Recognition of TonB by a nanobody

A tryptophan on a β-strand marks this site on the energy transducer TonB from Mucilaginibacter, with nonpolar side chains, a glutamate and a loop nearby.

Target sequence: MKYLLIIICAFTYTSAKAQTDTLTAADTAVYIAVQQPVEFPGGPEKLKTTVAKMVRYPADAREKRIQGKVIVSFIVEKDGKLTHLKILQHLSDDTDAEALRVVGNLPKWKPGVQSGKVIRQEWTVAVPFYLGEFKMF

Starting nanobody: EVQLVESGGGLVQPGGSLRLSCAASGGDSSLFVVGWFRQAPGKEREFVAAIRTLLGSTAYADSVKGRFTISADNSKNTAYLQMNSLKPEDTAVYYCAKQRFGGGLDWGQGTLVTVSS

Folding the sequences together gives this model.
Amino acid sequence: MKYLLIIICAFTYTSAKAQTDTLTAADTAVYIAVQQPVEFPGGPEKLKTTVAKMVRYPADAREKRIQGKVIVSFIVEKDGKLTHLKILQHLSDDTDAEALRVVGNLPKWKPGVQSGKVIRQEWTVAVPFYLGEFKMF
Amino acid sequence: EVQLVESGGGLVQPGGSLRLSCAASGGDSSLFVVGWFRQAPGKEREFVAAIRTLLGSTAYADSVKGRFTISADNSKNTAYLQMNSLKPEDTAVYYCAKQRFGGGLDWGQGTLVTVSS
């Protein structure tokens, strides 16, 4: 029916939920420009120690001596929850899954603020997988 | 600690071009998400451009779209801002910033761009 083409134009009025569904790299990059960006409770050093404590090195990856960082992006929601986890830099299937588990179980972050209003903001963290103590620095 | 150093600013006539560089060193100097901001006298700091270096995706403020191009060279931990067709309204101190993994931004000291005849 020809009215489907007209409906497409009407659907551009979209609700807040539809805006969430259309978050793209461009939309995420706009949120980078906030006046007060997101912050992990306790700051970068606390994030590093928290991640280090949470990571369980996969047995297969340890056996194969796979080492490196998995880079994970996510959205910090207005209530501080993390959503839309994506891997930007892969290492191996097992380490990638572990990185997603670790990031998905982080405590709530302090959300970003723009013009006095709490906003949704994309952020990126590294989850390291290194054998030996030098990775802990 | 990470240090961001901007360079390439200067005086240029309207319609001219400049290329800004932002070199990261020390600490966690990786530029996975990096952007440029600017602050004109008497105004708040505003977003100019950002890049997600692993995806290559970019974003620009409406006032600079089509004139400015952000890029990055991860092997050199350096981001660039090519500024073409410069206008007097582009006069500002330009700051480079990168996301810190634990939140917040690392900022450079800024480089002055003046566009006047």

Residues are numbered sequentially along each chain, not by an antibody scheme. The binder's CDR3 meets the tryptophan, target W123, while CDR1 and CDR2 cover target I71 and L88. Every structure and outcome here is a computed prediction, not an experimental measurement.

Mutant 1. The binder substitution F101Y adds a hydroxyl to a CDR3 ring that rests on target T124, V125 and A126. It is computed to be favorable and becomes the running best. In a shifted pose, tyrosine keeps target V125 and A126, reaches L47, K48 and F137, and hydrogen-bonds to the A126 backbone. Binder F32 picks up target T124. The new bond and broader packing probably both contribute.

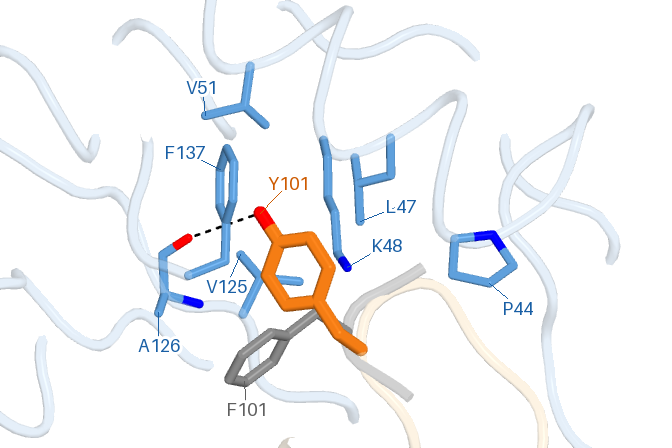
F101Y near target L47, K48, A126 and F137, with the old side chain gray, the new one orange and target residues blue. In every panel, a dashed line is a polar contact in that particular model; some don't hold up in repeat predictions, and the text doesn't count them.

Mutant 2. Q99F and Y101F are made together. Binder Q99 lies against target W123 and hydrogen-bonds to the backbone of target I32 and E122, while binder Y101 bonds to target A126. The pair is expected to hurt greatly. No reliable pose emerges. Phenylalanine at 101 already works in the starting design, so suspicion falls mainly on Q99F.

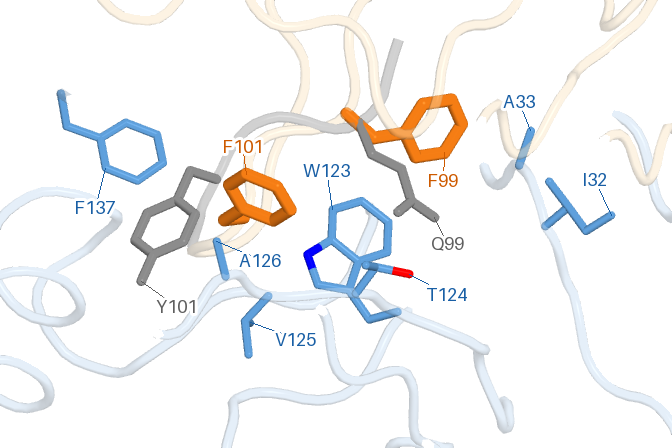
Q99F and Y101F with target I32, W123, A126 and F137.

Mutant 3. G103M gives a long side chain to a CDR3 glycine that only grazes target V38, E39, W109 and W123. The substitution is computed to be strongly unfavorable. The binder cannot be placed with confidence, perhaps because methionine has no room here.

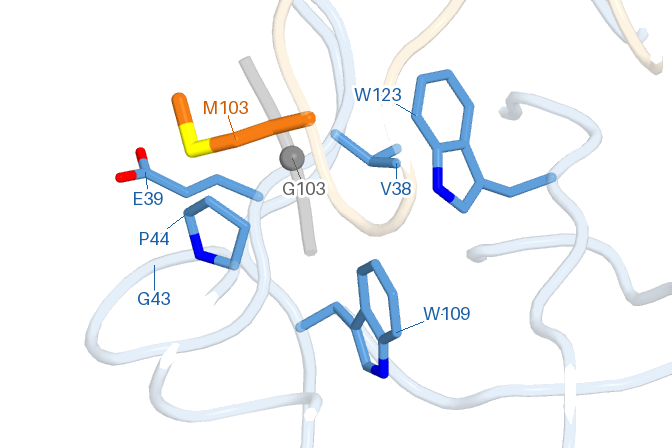
G103M among target V38, E39, W109 and W123.

Mutant 4. Q99I exchanges the binder amide that bonds to the backbone of target I32 and E122 for a branched hydrocarbon. This is expected to hurt severely. The pose becomes uncertain, plausibly because an isoleucine side chain cannot make those bonds.

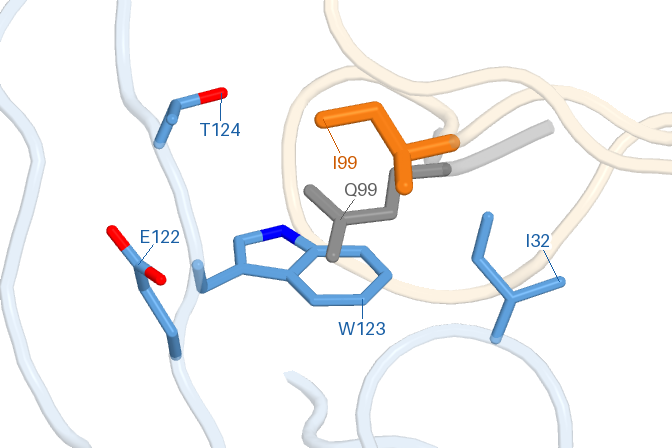
Q99I beside target I32, E122 and W123.

Mutant 5. G102L accompanies L105K in CDR3. The glycine forms a backbone-to-backbone hydrogen bond with target F40, and the leucine brushes target V34, P37 and W123. Together they are computed to be highly unfavorable. No dependable complex results. Crowding at 102 or a charge in nonpolar surroundings at 105 could be responsible.

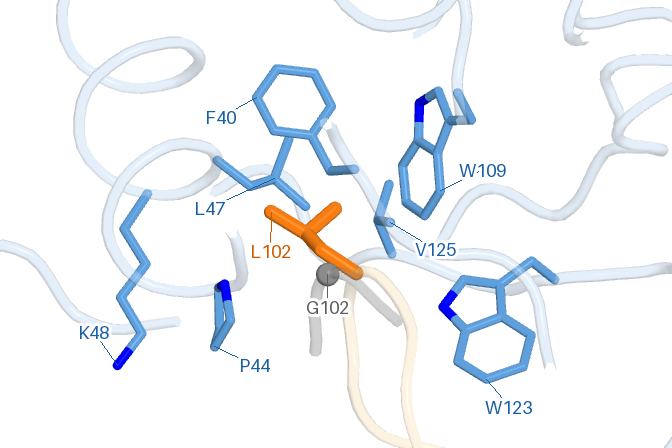
G102L, laid onto the earlier design's pose, near target F40, L47 and W109.

Mutant 6. R100F puts an aromatic ring on a CDR3 residue whose backbone hydrogen-bonds to target W123. It is expected to hurt badly, and no trustworthy pose is found. A backbone contact alone does not explain this sensitivity.

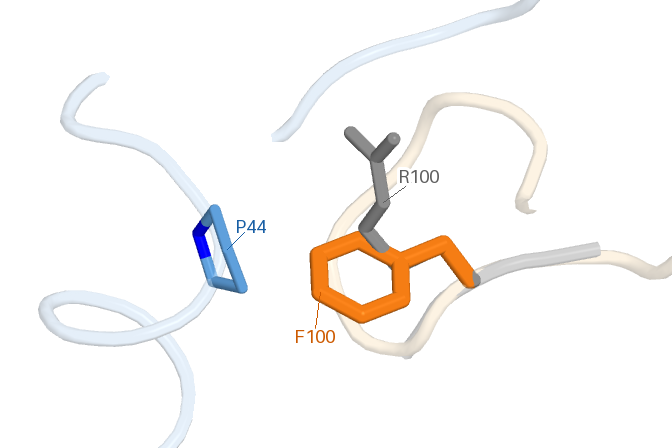
R100F near target P44.

Mutant 7. In CDR2, L54K replaces a leucine nestled against target I71 and L88. The change is computed to be very unfavorable. The binder's placement is unresolved, and the cost of burying a charge against these hydrocarbon side chains is a likely cause.

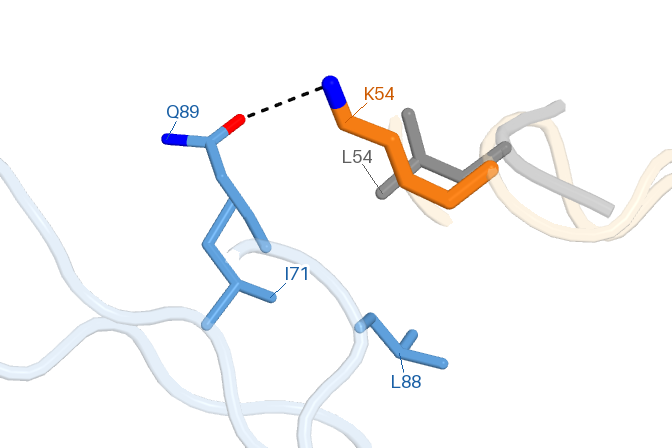
L54K with target I71, L88 and Q89.

Mutant 8. Q99L brings leucine to the binder position that touches target W123 and bonds to target I32 and E122. It is expected to hurt greatly, leaving no convincing pose. Leucine is close to glutamine in size, which points to lost polarity as the problem.

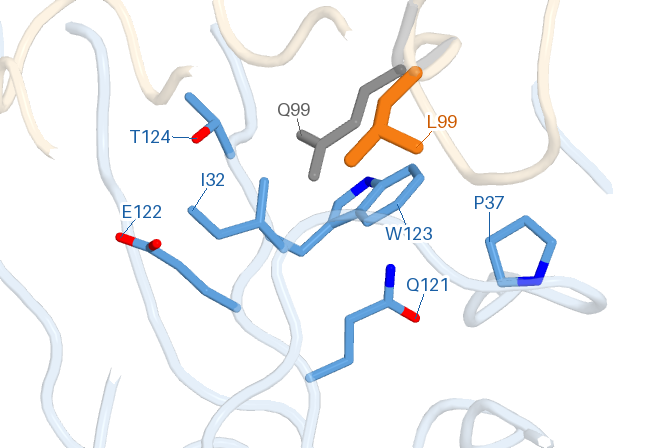
Q99L near target I32, P37, E122 and W123.

Mutant 9. Y101L removes the binder ring lodged among target L47, K48, V125, A126 and F137. This is computed to be strongly unfavorable. No clear arrangement emerges. Leucine probably cannot fill a space that either aromatic residue can span.

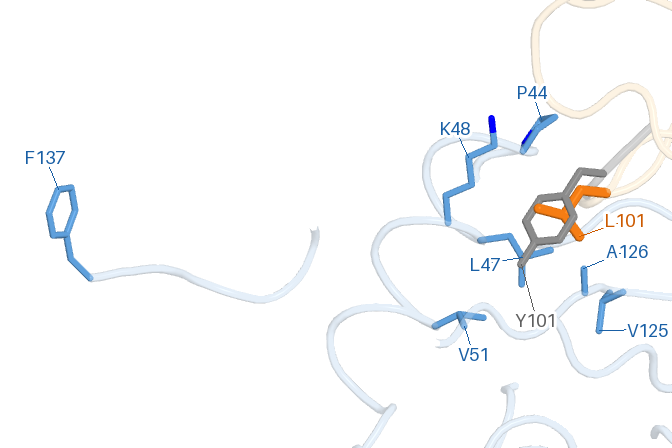
Y101L among target L47, K48, V125, A126 and F137.

Mutant 10. G103D introduces a carboxylate where the binder's glycine skims target V38, E39, W109 and W123. The mutant is expected to hurt binding severely, and its pose is unreliable. Repulsion from target E39 may contribute, but methionine fares similarly, suggesting a need for glycine's small size or backbone freedom.

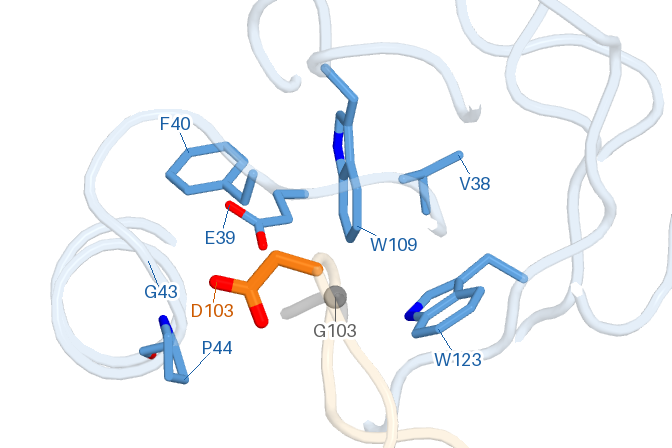
G103D, laid onto the earlier design's pose, near target E39, W109 and W123.

Mutant 11. R100G strips the side chain from the binder residue whose backbone bonds to target W123. Computed to be favorable, it joins F101Y in the running best. The bond survives, the pose adjusts, and binder V33 meets target I32. Since glycine outdoes both arginine and phenylalanine, less bulk or more flexibility may let CDR3 settle.

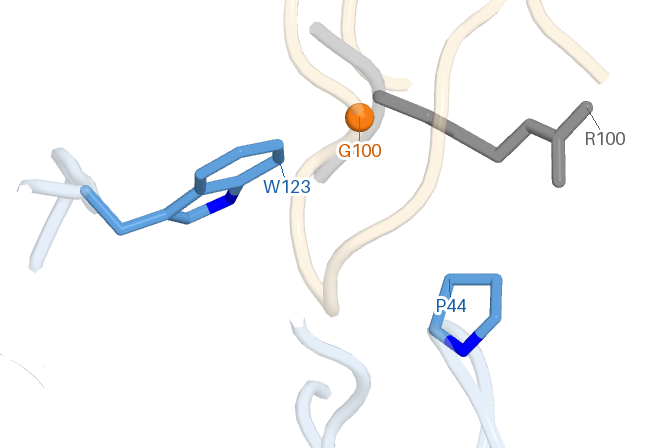
R100G with target P44 and W123.

Mutant 12. R52N shortens and neutralizes the CDR2 residue that forms a salt bridge with target E122. This is expected to hurt. Asparagine scarcely reaches target L88 and E122, and as the pose moves, binder F32 loses target T124. The missing charge pair is the simplest explanation.

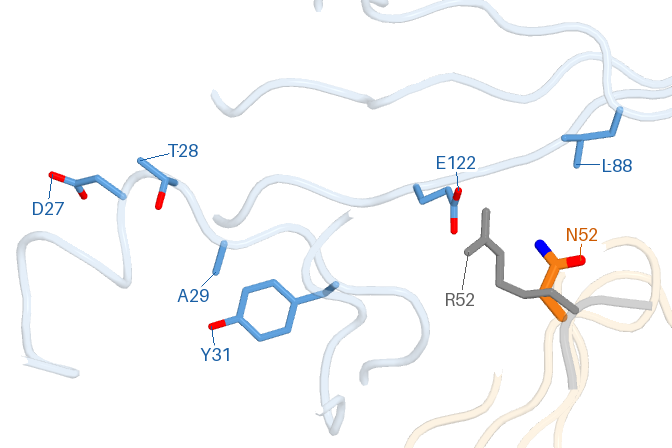
R52N near target L88 and E122.

Mutant 13. F32I in CDR1 is combined with L105Y in CDR3. The phenylalanine covers target I71, T124 and A126, and the leucine now rests on target I32 and P37. The combination is computed to be favorable, and both substitutions enter the running best. In an altered pose, binder I32 retains target I71 and T124. Binder Y105 lies against target A33, P37 and W123, hydrogen-bonding to Q121 and the V34 backbone. In the binder's framework, F37 meets target V34 and R45 gains a backbone hydrogen bond with target Q35, while binder Q99 adds a bond to target T124. Tyrosine looks the likelier contributor, though neither substitution is tested alone.

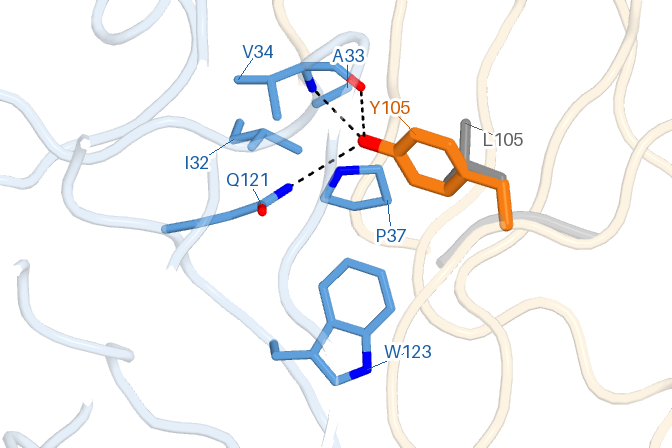
L105Y among target A33, V34, P37, Q121 and W123.

Mutant 14. Q99L is made in the new running best, where the glutamine touches target W123 and bonds to target E122 and T124. It is computed to be unfavorable, though less so than in mutant 8. Leucine keeps the tryptophan contact but forfeits the bonds, and the contacts of binder I32, F37 and R45 with target T124, V34 and Q35, respectively, disappear. The more extensive interface may cushion the loss.

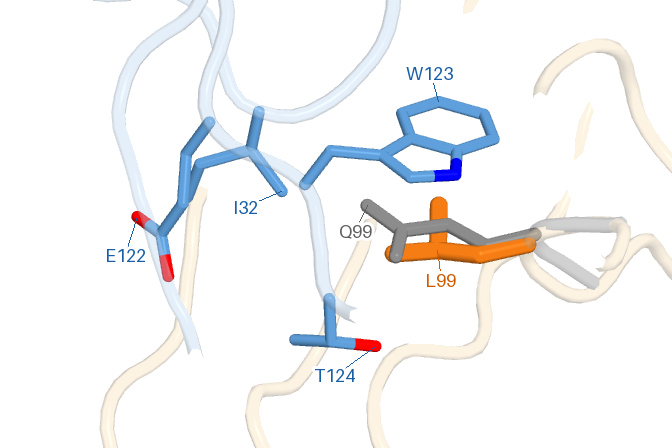
Q99L beside target E122, W123 and T124.

Mutant 15. Y105F deletes the hydroxyl from the binder tyrosine that bonds to target Q121 and the V34 backbone. The deletion is expected to hurt. The ring contacts target V34, P37 and W123, but the bonds vanish and the pose moves. The framework's links to target V34 and Q35 also go, as does the bond from binder Q99 to the target T124 backbone. The hydroxyl appears to hold this region in register.

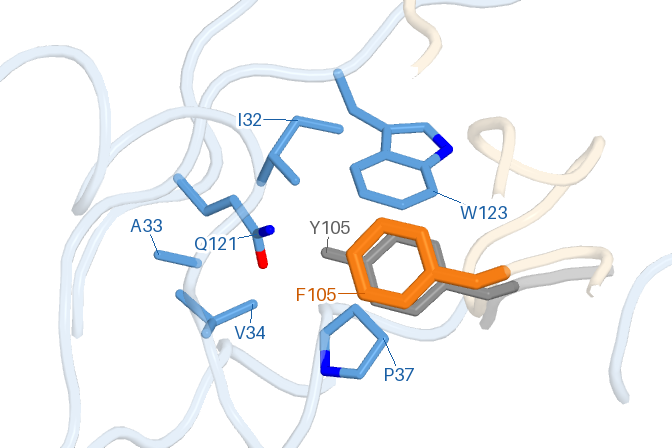
Y105F with target V34, P37, Q121 and W123.

Mutant 16. D28N neutralizes a CDR1 aspartate in glancing contact with target K69 and F137. The substitution is computed to be roughly neutral, and the running best stands. Asparagine makes no persistent contact, consistent with a peripheral position.

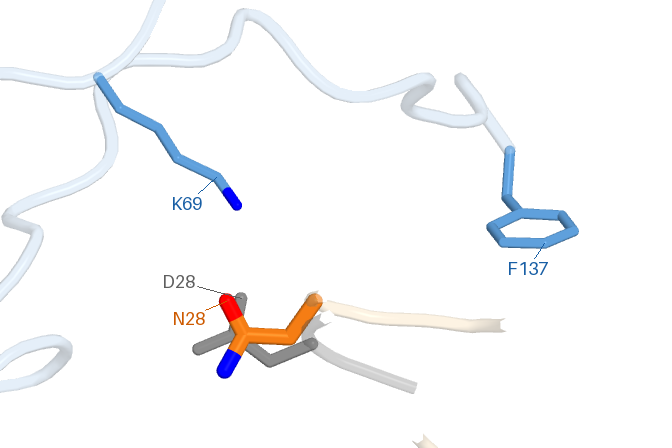
D28N near target K69 and F137.

The best design overall is mutant 13, which carries F32I, R100G, F101Y and L105Y. It is predicted to be far better than the start, with a confidently modelled interface.

Final sequence: EVQLVESGGGLVQPGGSLRLSCAASGGDSSLIVVGWFRQAPGKEREFVAAIRTLLGSTAYADSVKGRFTISADNSKNTAYLQMNSLKPEDTAVYYCAKQGYGGGYDWGQGTLVTVSS

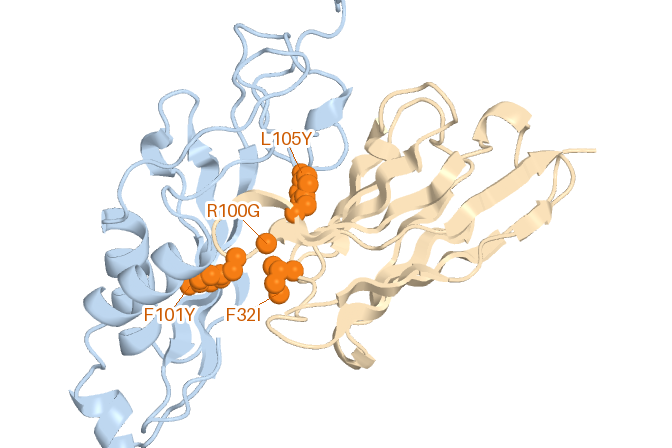
The final complex, with the target pale blue, the binder pale orange and side chains that differ from the start as orange spheres.

The predictions favor a CDR3 that combines packing around target W123 with hydrogen bonds to the target's backbone. On the binder, that means tyrosines at 101 and 105, glutamine at 99, and glycines at 100 and 103. Glycines 102 and 104 pair with the backbone of target F40 and V38, though neither is varied alone. Outside CDR3, the favored binder offers nonpolar side chains at 32, 54 and 55 to the patch formed by target I71 and L88, and arginine at 52 to target E122. The predictions argue against hydrocarbon at 99, bulk at 100 or 103, lysine at 54, loss of the ring at 101, and removal of either tyrosine's hydroxyl.